The nanobody covers a patch formed by a helix rich in charged residues, the loop that follows it and a neighboring strand. The target is a Rachicladosporium protein containing a translation elongation factor IF5A C-terminal domain, and the sequence here may be just one domain of it.

Target sequence: MADEAQPVDRKRELQLSTLKDDGTLVLLNPDGSTYDDLKLPDNDTGKRIKKLYDLGHIFNVVVQTDDNGKDEVVDVVGTS

Starting nanobody: QVQLVESGGGLVQAGGSLRLSCAASGITSLIYAEAWYRQDPGKQRALVARIDFEGNTDYDDSVKGRFTISRDNAKNTVHLQMNSLKPEDTAVYYCNAELFLSGEQYWGQGTQVTVSS

Predicted complex (target, then binder):
Amino acid sequence: MADEAQPVDRKRELQLSTLKDDGTLVLLNPDGSTYDDLKLPDNDTGKRIKKLYDLGHIFNVVVQTDDNGKDEVVDVVGTS
Amino acid sequence: QVQLVESGGGLVQAGGSLRLSCAASGITSLIYAEAWYRQDPGKQRALVARIDFEGNTDYDDSVKGRFTISRDNAKNTVHLQMNSLKPEDTAVYYCNAELFLSGEQYWGQGTQVTVSS
Repeated sequence: MADEAQPVDRKRELQLSTLKDDGTLVLLNPDGSTYDDLKLPDNDTGKRIKKLYDLGHIFNVVVQTDDNGKDEVVDVVGTS
Repeated sequence: QVQLVESGGGLVQAGGSLRLSCAASGITSLIYAEAWYRQDPGKQRALVARIDFEGNTDYDDSVKGRFTISRDNAKNTVHLQMNSLKPEDTAVYYCNAELFLSGEQYWGQGTQVTVSS
């Protein structure tokens, strides 16, 4: 069946608009709406995001959705 | 174009020292971390020493107290001081630069270190 043979986790690249003082990541969806459910992760990815943001760089955050629909930040990439 | 060029490898007797150097050129993006890896025939490269952009260091247990990684930001160079060398330290050593954007890494061509009894 399709649900057995199907791809694993889904990833999407969302541009970081704002990193709030409480660690909230304000991400931009392709339609221009905001997605702010996620926090800066406490790991190497989070360190990269924080430093790039503080320096004023524009970049995308990679959000991965697991099989249960839970989102997490897994990477940081360029916008091109 | 980014290039990493290692130097300082060679043949040394057990108990001796070597200082590996890695000169980076052509870097236009921020470096997150620099590291030295070793590779034995038929095996994957293994981390020996790493220094991140904040200056935090990490070492494989087998080299702690004997090897020191350091960075000279003015010369854009990273070093591995290898003291009290043992025959089991014999390997090809690779310099690695890891950028802030994921998946962006650069490697040198490697330098042979041979420690004789």

Residues are numbered sequentially along each chain, without an antibody numbering scheme. The target's helix presents D44, K47, R48, K51, L52 and L55, the loop carries H57, and the strand runs from D75 to V77. Initially, the binder's CDR1 and CDR2 meet the helix, while CDR3 reaches from helix to strand. All structures and effects described here come from computed predictions, not measurements.

## Step 1: F100->Q

The binder's F100, in CDR3, rests against target R48, K51 and L52, and its backbone hydrogen-bonds to R48. With glutamine there, the design is less likely to bind, by the model. No reliable pose emerges, perhaps because a polar amide cannot replace a broad nonpolar ring.

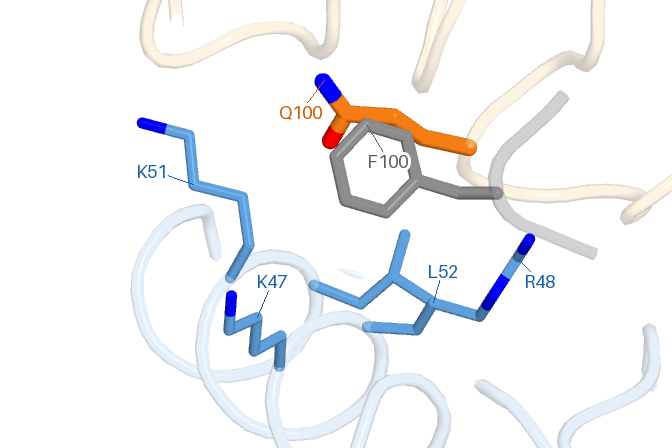
F100->Q overlaid on the earlier pose, with the old side chain gray, the new one orange and target K47, R48, K51 and L52 blue. The close-ups each come from a single predicted structure, whose polar contacts are dashed; the text follows the consensus of the predictions, so the two can differ.

## Step 2: F100->H

Histidine keeps a ring at the position facing target R48, K51 and L52. The calculation disfavors it and cannot place the binder with confidence. Aromaticity alone seems insufficient when the ring is smaller and more polar.

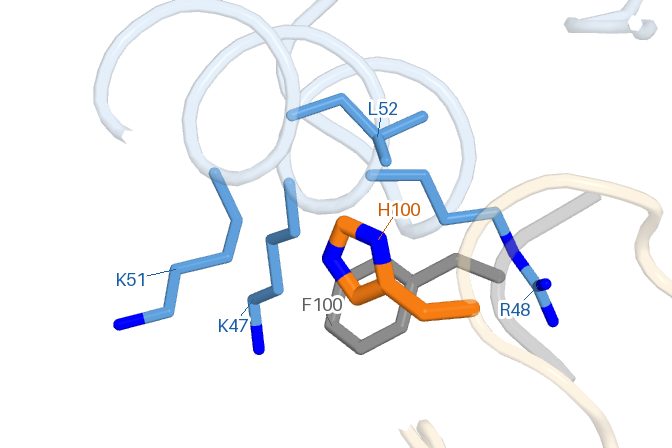
F100->H overlaid on the earlier pose, beside target R48, K51 and L52.

## Step 3: Y32->K

In CDR1, Y32 lies against target D44 and R48 and hydrogen-bonds to D44. Lysine is predicted to weaken binding, and the pose becomes uncertain. It could in principle pair with D44, but it gives up the ring and brings positive charge near K47 and R48.

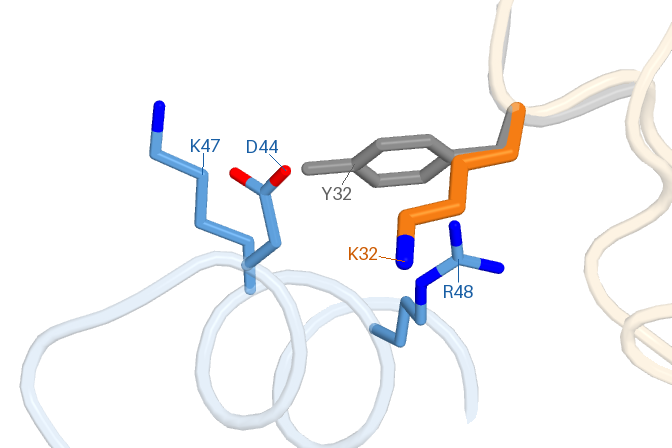
Y32->K overlaid on the earlier pose, near target D44, K47 and R48.

## Step 4: D52->G

The binder's D52, in CDR2, only grazes target K47. Removing its side chain is disfavored by the calculation, which finds no dependable pose. So slight a contact hardly explains this; glycine may loosen the loop.

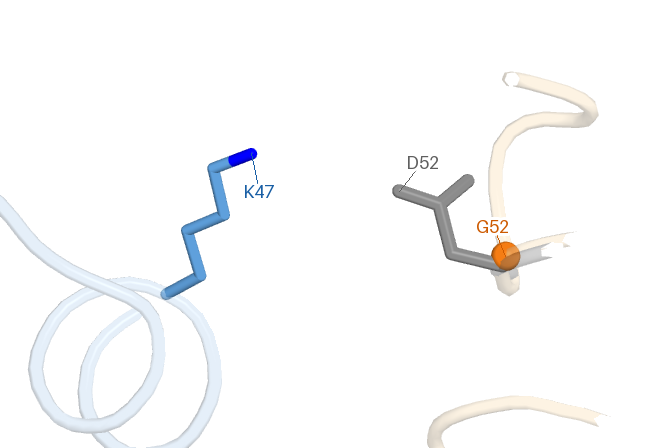
D52->G overlaid on the earlier pose, near target K47.

## Step 5: L99->G

L99, in CDR3, contributes only a backbone hydrogen bond to target R48. Glycine here makes the design far more likely to bind, by the model, and it becomes the current lead. G99 now just brushes R48, while binder L30 gains contact with target H57. Those changes seem too small for the effect, so I suspect that glycine lets CDR3 settle into a better shape.

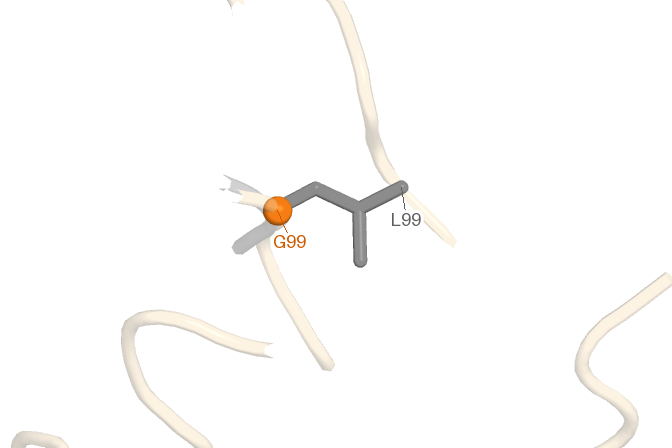
L99->G, with no target residue close enough to be drawn.

## Step 6: Y32->F

This mutation removes the hydroxyl from Y32, which hydrogen-bonds to target D44 and lies against D44 and R48. It is predicted to strengthen binding and joins G99 in the current lead. F32 touches K47 as well as D44 and R48, although the hydrogen bond and the L30 contact with H57 disappear. The ring's fit against the helix apparently matters more than the hydroxyl.

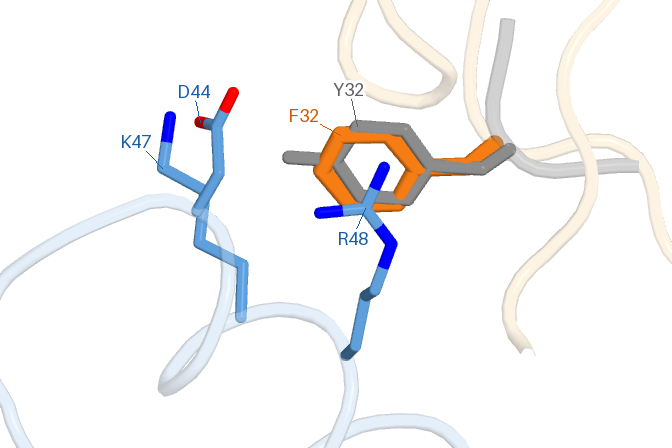
Y32->F beside target D44, K47 and R48.

## Step 7: S102->Y

S102, in CDR3, hydrogen-bonds to target D75 and pairs backbone to backbone with V76. The calculation disfavors tyrosine, so serine stays. Y102 preserves the backbone pairing but merely leans on D75, probably a poor exchange for a hydrogen bond to that carboxylate.

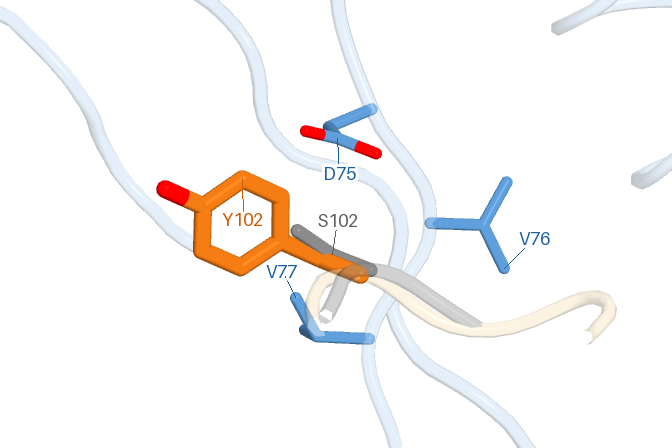
S102->Y beside target D75, V76 and V77.

## Step 8: F100->E

Glutamate puts a negative charge where F100 meets target R48, K51 and L52. Predicted binding weakens sharply, and no trustworthy pose remains. Although arginine and lysine end in positive charges, their stems are hydrocarbon, and with L52 they likely form a surface better suited to a ring.

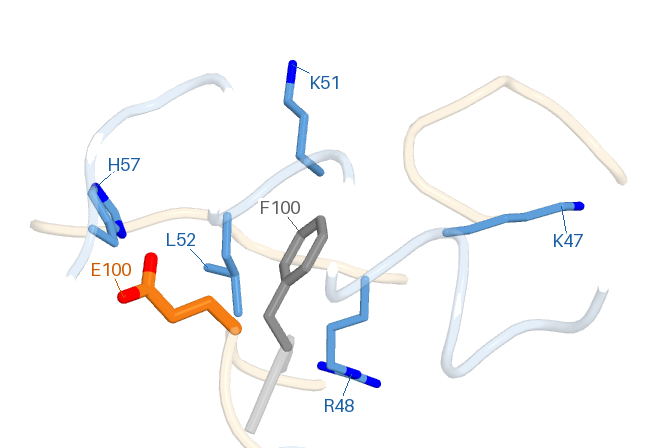
F100->E near target R48, K51, L52 and H57.

## Step 9: D52->L

In the current lead, binder D52 forms a salt bridge with target K47 but sits near the like-charged D44. Leucine leaves predicted binding essentially unchanged and is not kept. It makes only glancing contact with both, while binder L30 loses target L55 and binder F53 loses K47. Attraction and repulsion may roughly cancel for aspartate, and leucine, unlike glycine, may preserve the loop's shape.

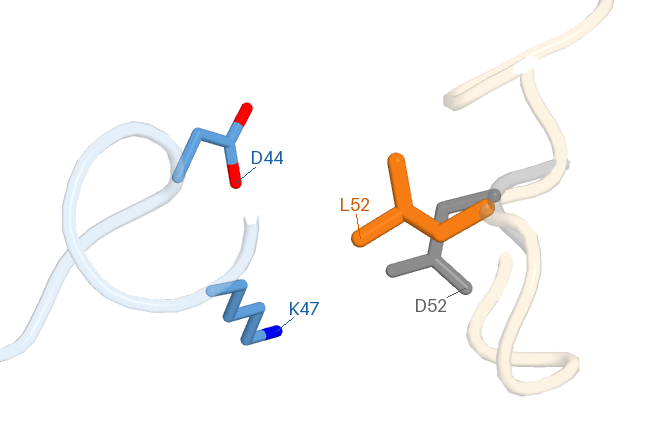
D52->L near target D44 and K47.

## Step 10: L101->Y

L101, in CDR3, sits against V76 and V77 on the target's strand. Tyrosine is favored by the calculation and enters the current lead. It keeps both contacts, adds target L52 and G78, and hydrogen-bonds to H57. Binder G99 also gains a backbone hydrogen bond to R48, while L30 leaves L55. The longer side chain seems to span the space between strand and helix, with a polar tip for the histidine.

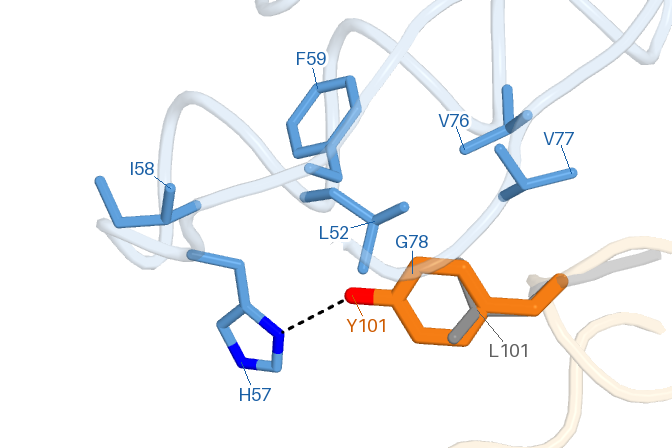
L101->Y among target L52, H57, F59, V76, V77 and G78.

## Step 11: S102->R

Arginine replaces S102, with its hydrogen bond to target D75 and backbone pairing with V76. By the model, this design is more likely to bind, and it takes over as the current lead. R102 retains the pairing, lies along D75 and V77, and forms a salt bridge with target E13. Like tyrosine it loses the bond to D75, but its reach and charge plausibly more than repay that.

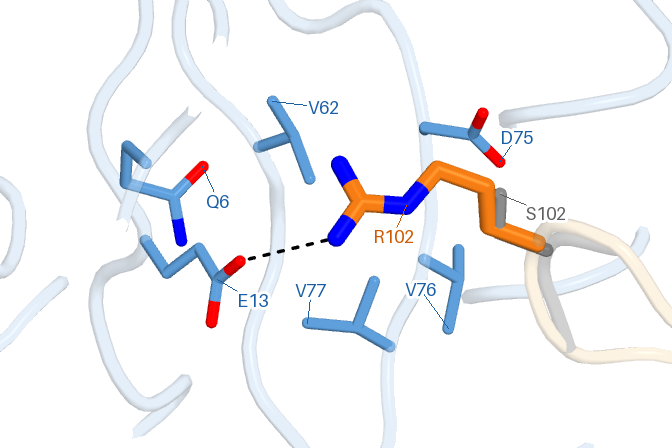
S102->R with target E13, D75, V76 and V77.

## Step 12: F32->I

Isoleucine replaces the F32 ring that rests on target D44, K47 and R48. The calculation strongly disfavors it and no longer settles on a pose. Hydrophobicity is evidently not enough; a short, branched side chain probably cannot cover what a flat ring does.

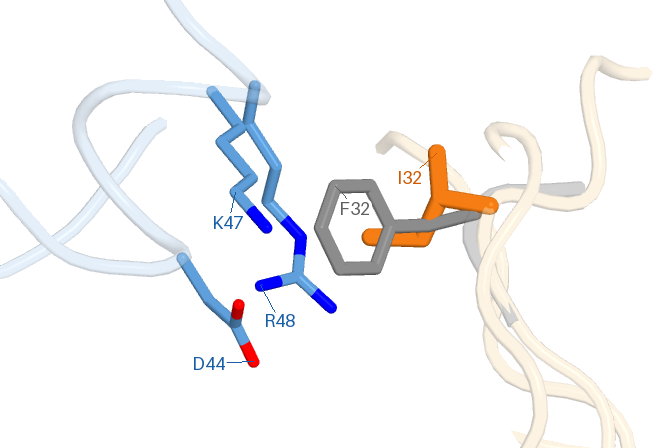
F32->I overlaid on the earlier pose, beside target D44, K47 and R48.

## Step 13: N56->S

The binder's N56, in CDR2, is only just in reach of target K47. With serine, the design is about as likely to bind, by the model, and the current lead stands. S56 has no persistent target contact, consistent with a position on the rim of the interface.

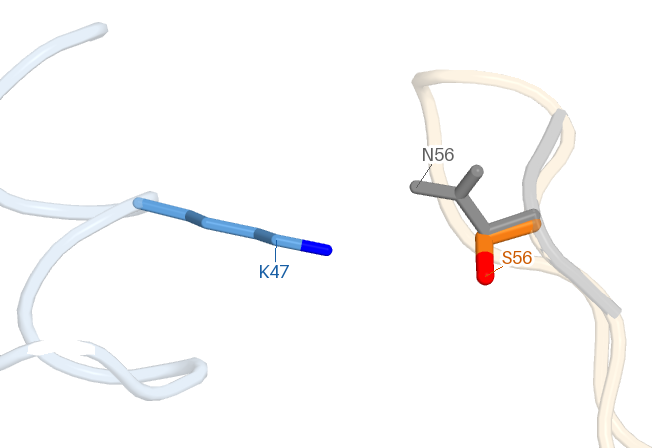
N56->S near target K47.

## Step 14: F100->L

Leucine offers a nonpolar alternative to F100 against target R48, K51 and L52. It is predicted to weaken binding greatly. L100 keeps K51, L52 and the backbone bond to R48, but no longer nestles against R48. Binder I31 gains a backbone hydrogen bond to K51, yet R102 loses E13, V77 and its pairing with V76. The ring may therefore help position the rest of CDR3.

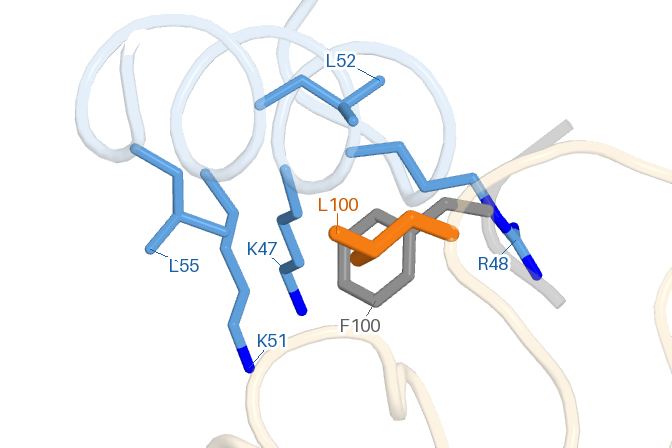
F100->L beside target R48, K51, L52 and L55.

## Step 15: Y101->L

This mutation restores leucine where Y101 touches target L52, V76, V77 and G78 and hydrogen-bonds to H57. The design becomes much less likely to bind, by the model. Only the V76 and V77 contacts survive, supporting the idea that tyrosine's reach matters.

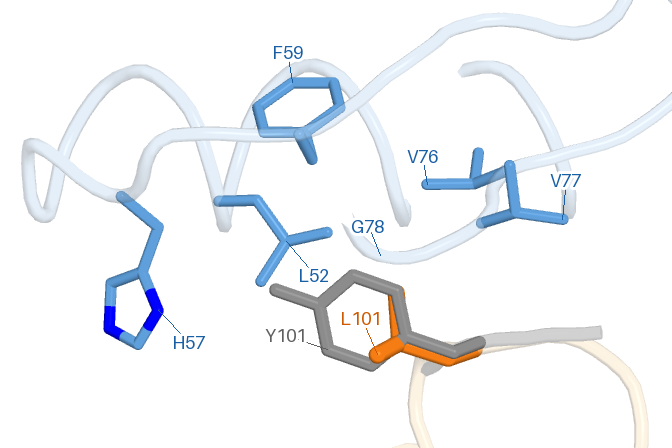
Y101->L among target L52, H57, V76, V77 and G78.

## Step 16: Y101->V

Valine is a still shorter substitute for the tyrosine linking the target's strand to L52 and H57. It is heavily disfavored by the calculation. Like leucine, it touches only V76 and V77, presumably leaving the space toward the helix unfilled.

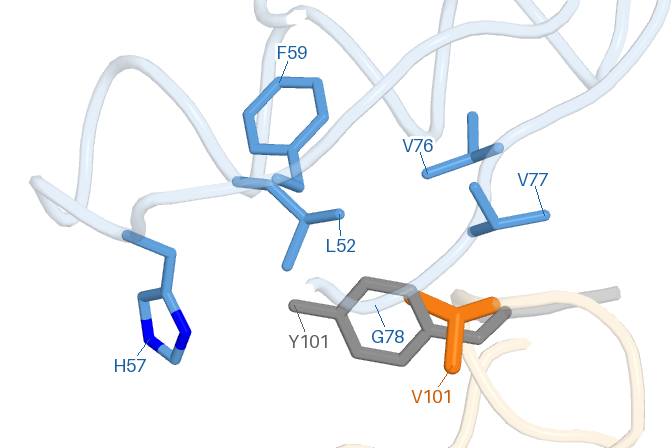
Y101->V among target L52, H57, V76, V77 and G78.

## Step 17: F100->N

Asparagine puts a small amide in place of the ring on target R48, K51 and L52. The model predicts much weaker binding. N100 keeps the backbone bond, touches K51 and L52, and even hydrogen-bonds to K51. As with leucine, however, the close fit against R48 goes and binder R102 loses E13, V76 and V77, which one new hydrogen bond apparently cannot offset.

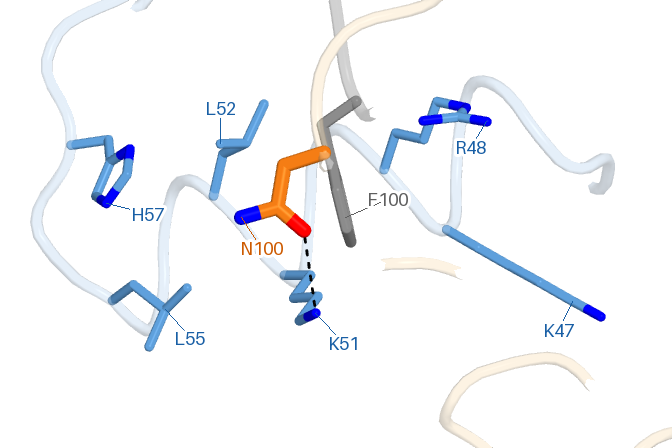
F100->N beside target R48, K51, L52 and H57.

## Step 18: Y101->E

Glutamate replaces Y101, which contacts target L52 and V76 through G78 and bonds to H57. This is far less likely to bind, by the model. E101 touches V77 and hydrogen-bonds to the side chain and backbone of target T79, abandoning the other partners. A carboxylate seems ill suited to this largely nonpolar recess.

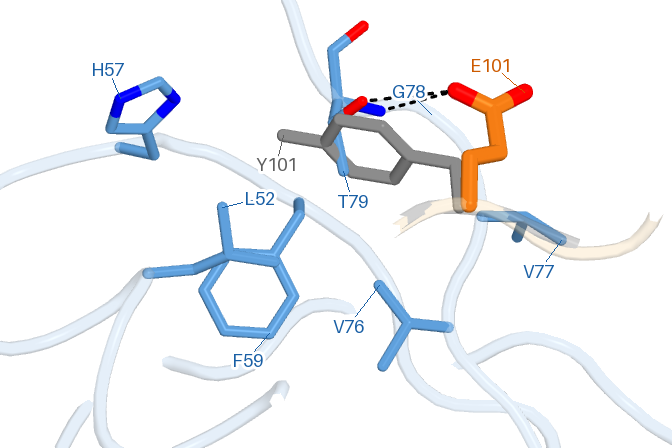
Y101->E near target L52, H57, V76, V77 and T79.

## Step 19: F53->V

F53, in CDR2, lies across target K47 and K51. Valine brings a large drop in predicted binding, so phenylalanine stays. V53 holds no lasting target contact, probably because it is too short to reach the lysine stems.

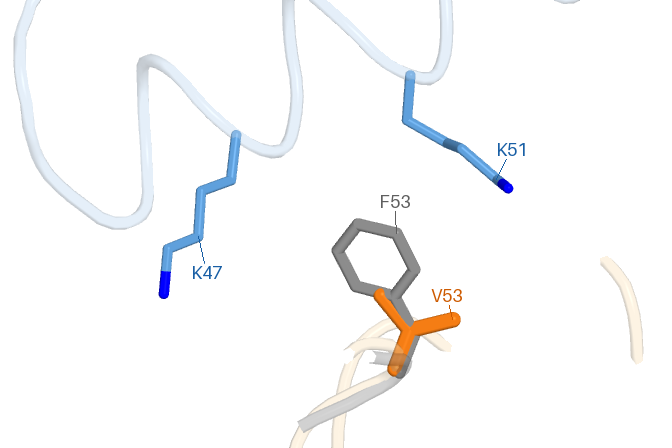
F53->V near target K47 and K51.

## The resulting design

The best design overall is the one from step 11, carrying L99->G, Y32->F, L101->Y and S102->R. It is far more likely to bind than the starting nanobody, by the model, and its interface is predicted with confidence.

Final sequence: QVQLVESGGGLVQAGGSLRLSCAASGITSLIFAEAWYRQDPGKQRALVARIDFEGNTDYDDSVKGRFTISRDNAKNTVHLQMNSLKPEDTAVYYCNAEGFYRGEQYWGQGTQVTVSS

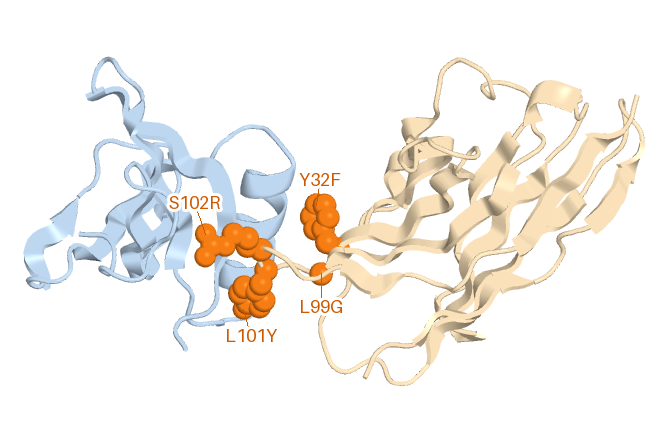
The final complex, with the target pale blue, the binder pale orange and the side chains that differ from the start as orange spheres.

## What this target wants

The predictions favor aromatic rings against the target's helix, despite its many charges. Phenylalanines at binder positions 32, 53 and 100 cover D44, K47, R48, K51 and L52. Tyrosine at 101 links the strand to target L52 and H57. Glycine at 99 is preferred to leucine, possibly for loop shape, and arginine at 102 reaches target E13 while its backbone pairs with V76.

Salt bridges accompany this core, from binder R50 to target D44, D52 and E54 to K47, and E98 to R48. Of these, only D52 is mutated, and it tolerates leucine; nearby N56 likewise tolerates serine.

The calculations argue against glycine at binder position 52, tyrosine at 102, and trading any of the four rings for the aliphatic, polar or charged side chains tried, even where a replacement makes new hydrogen bonds.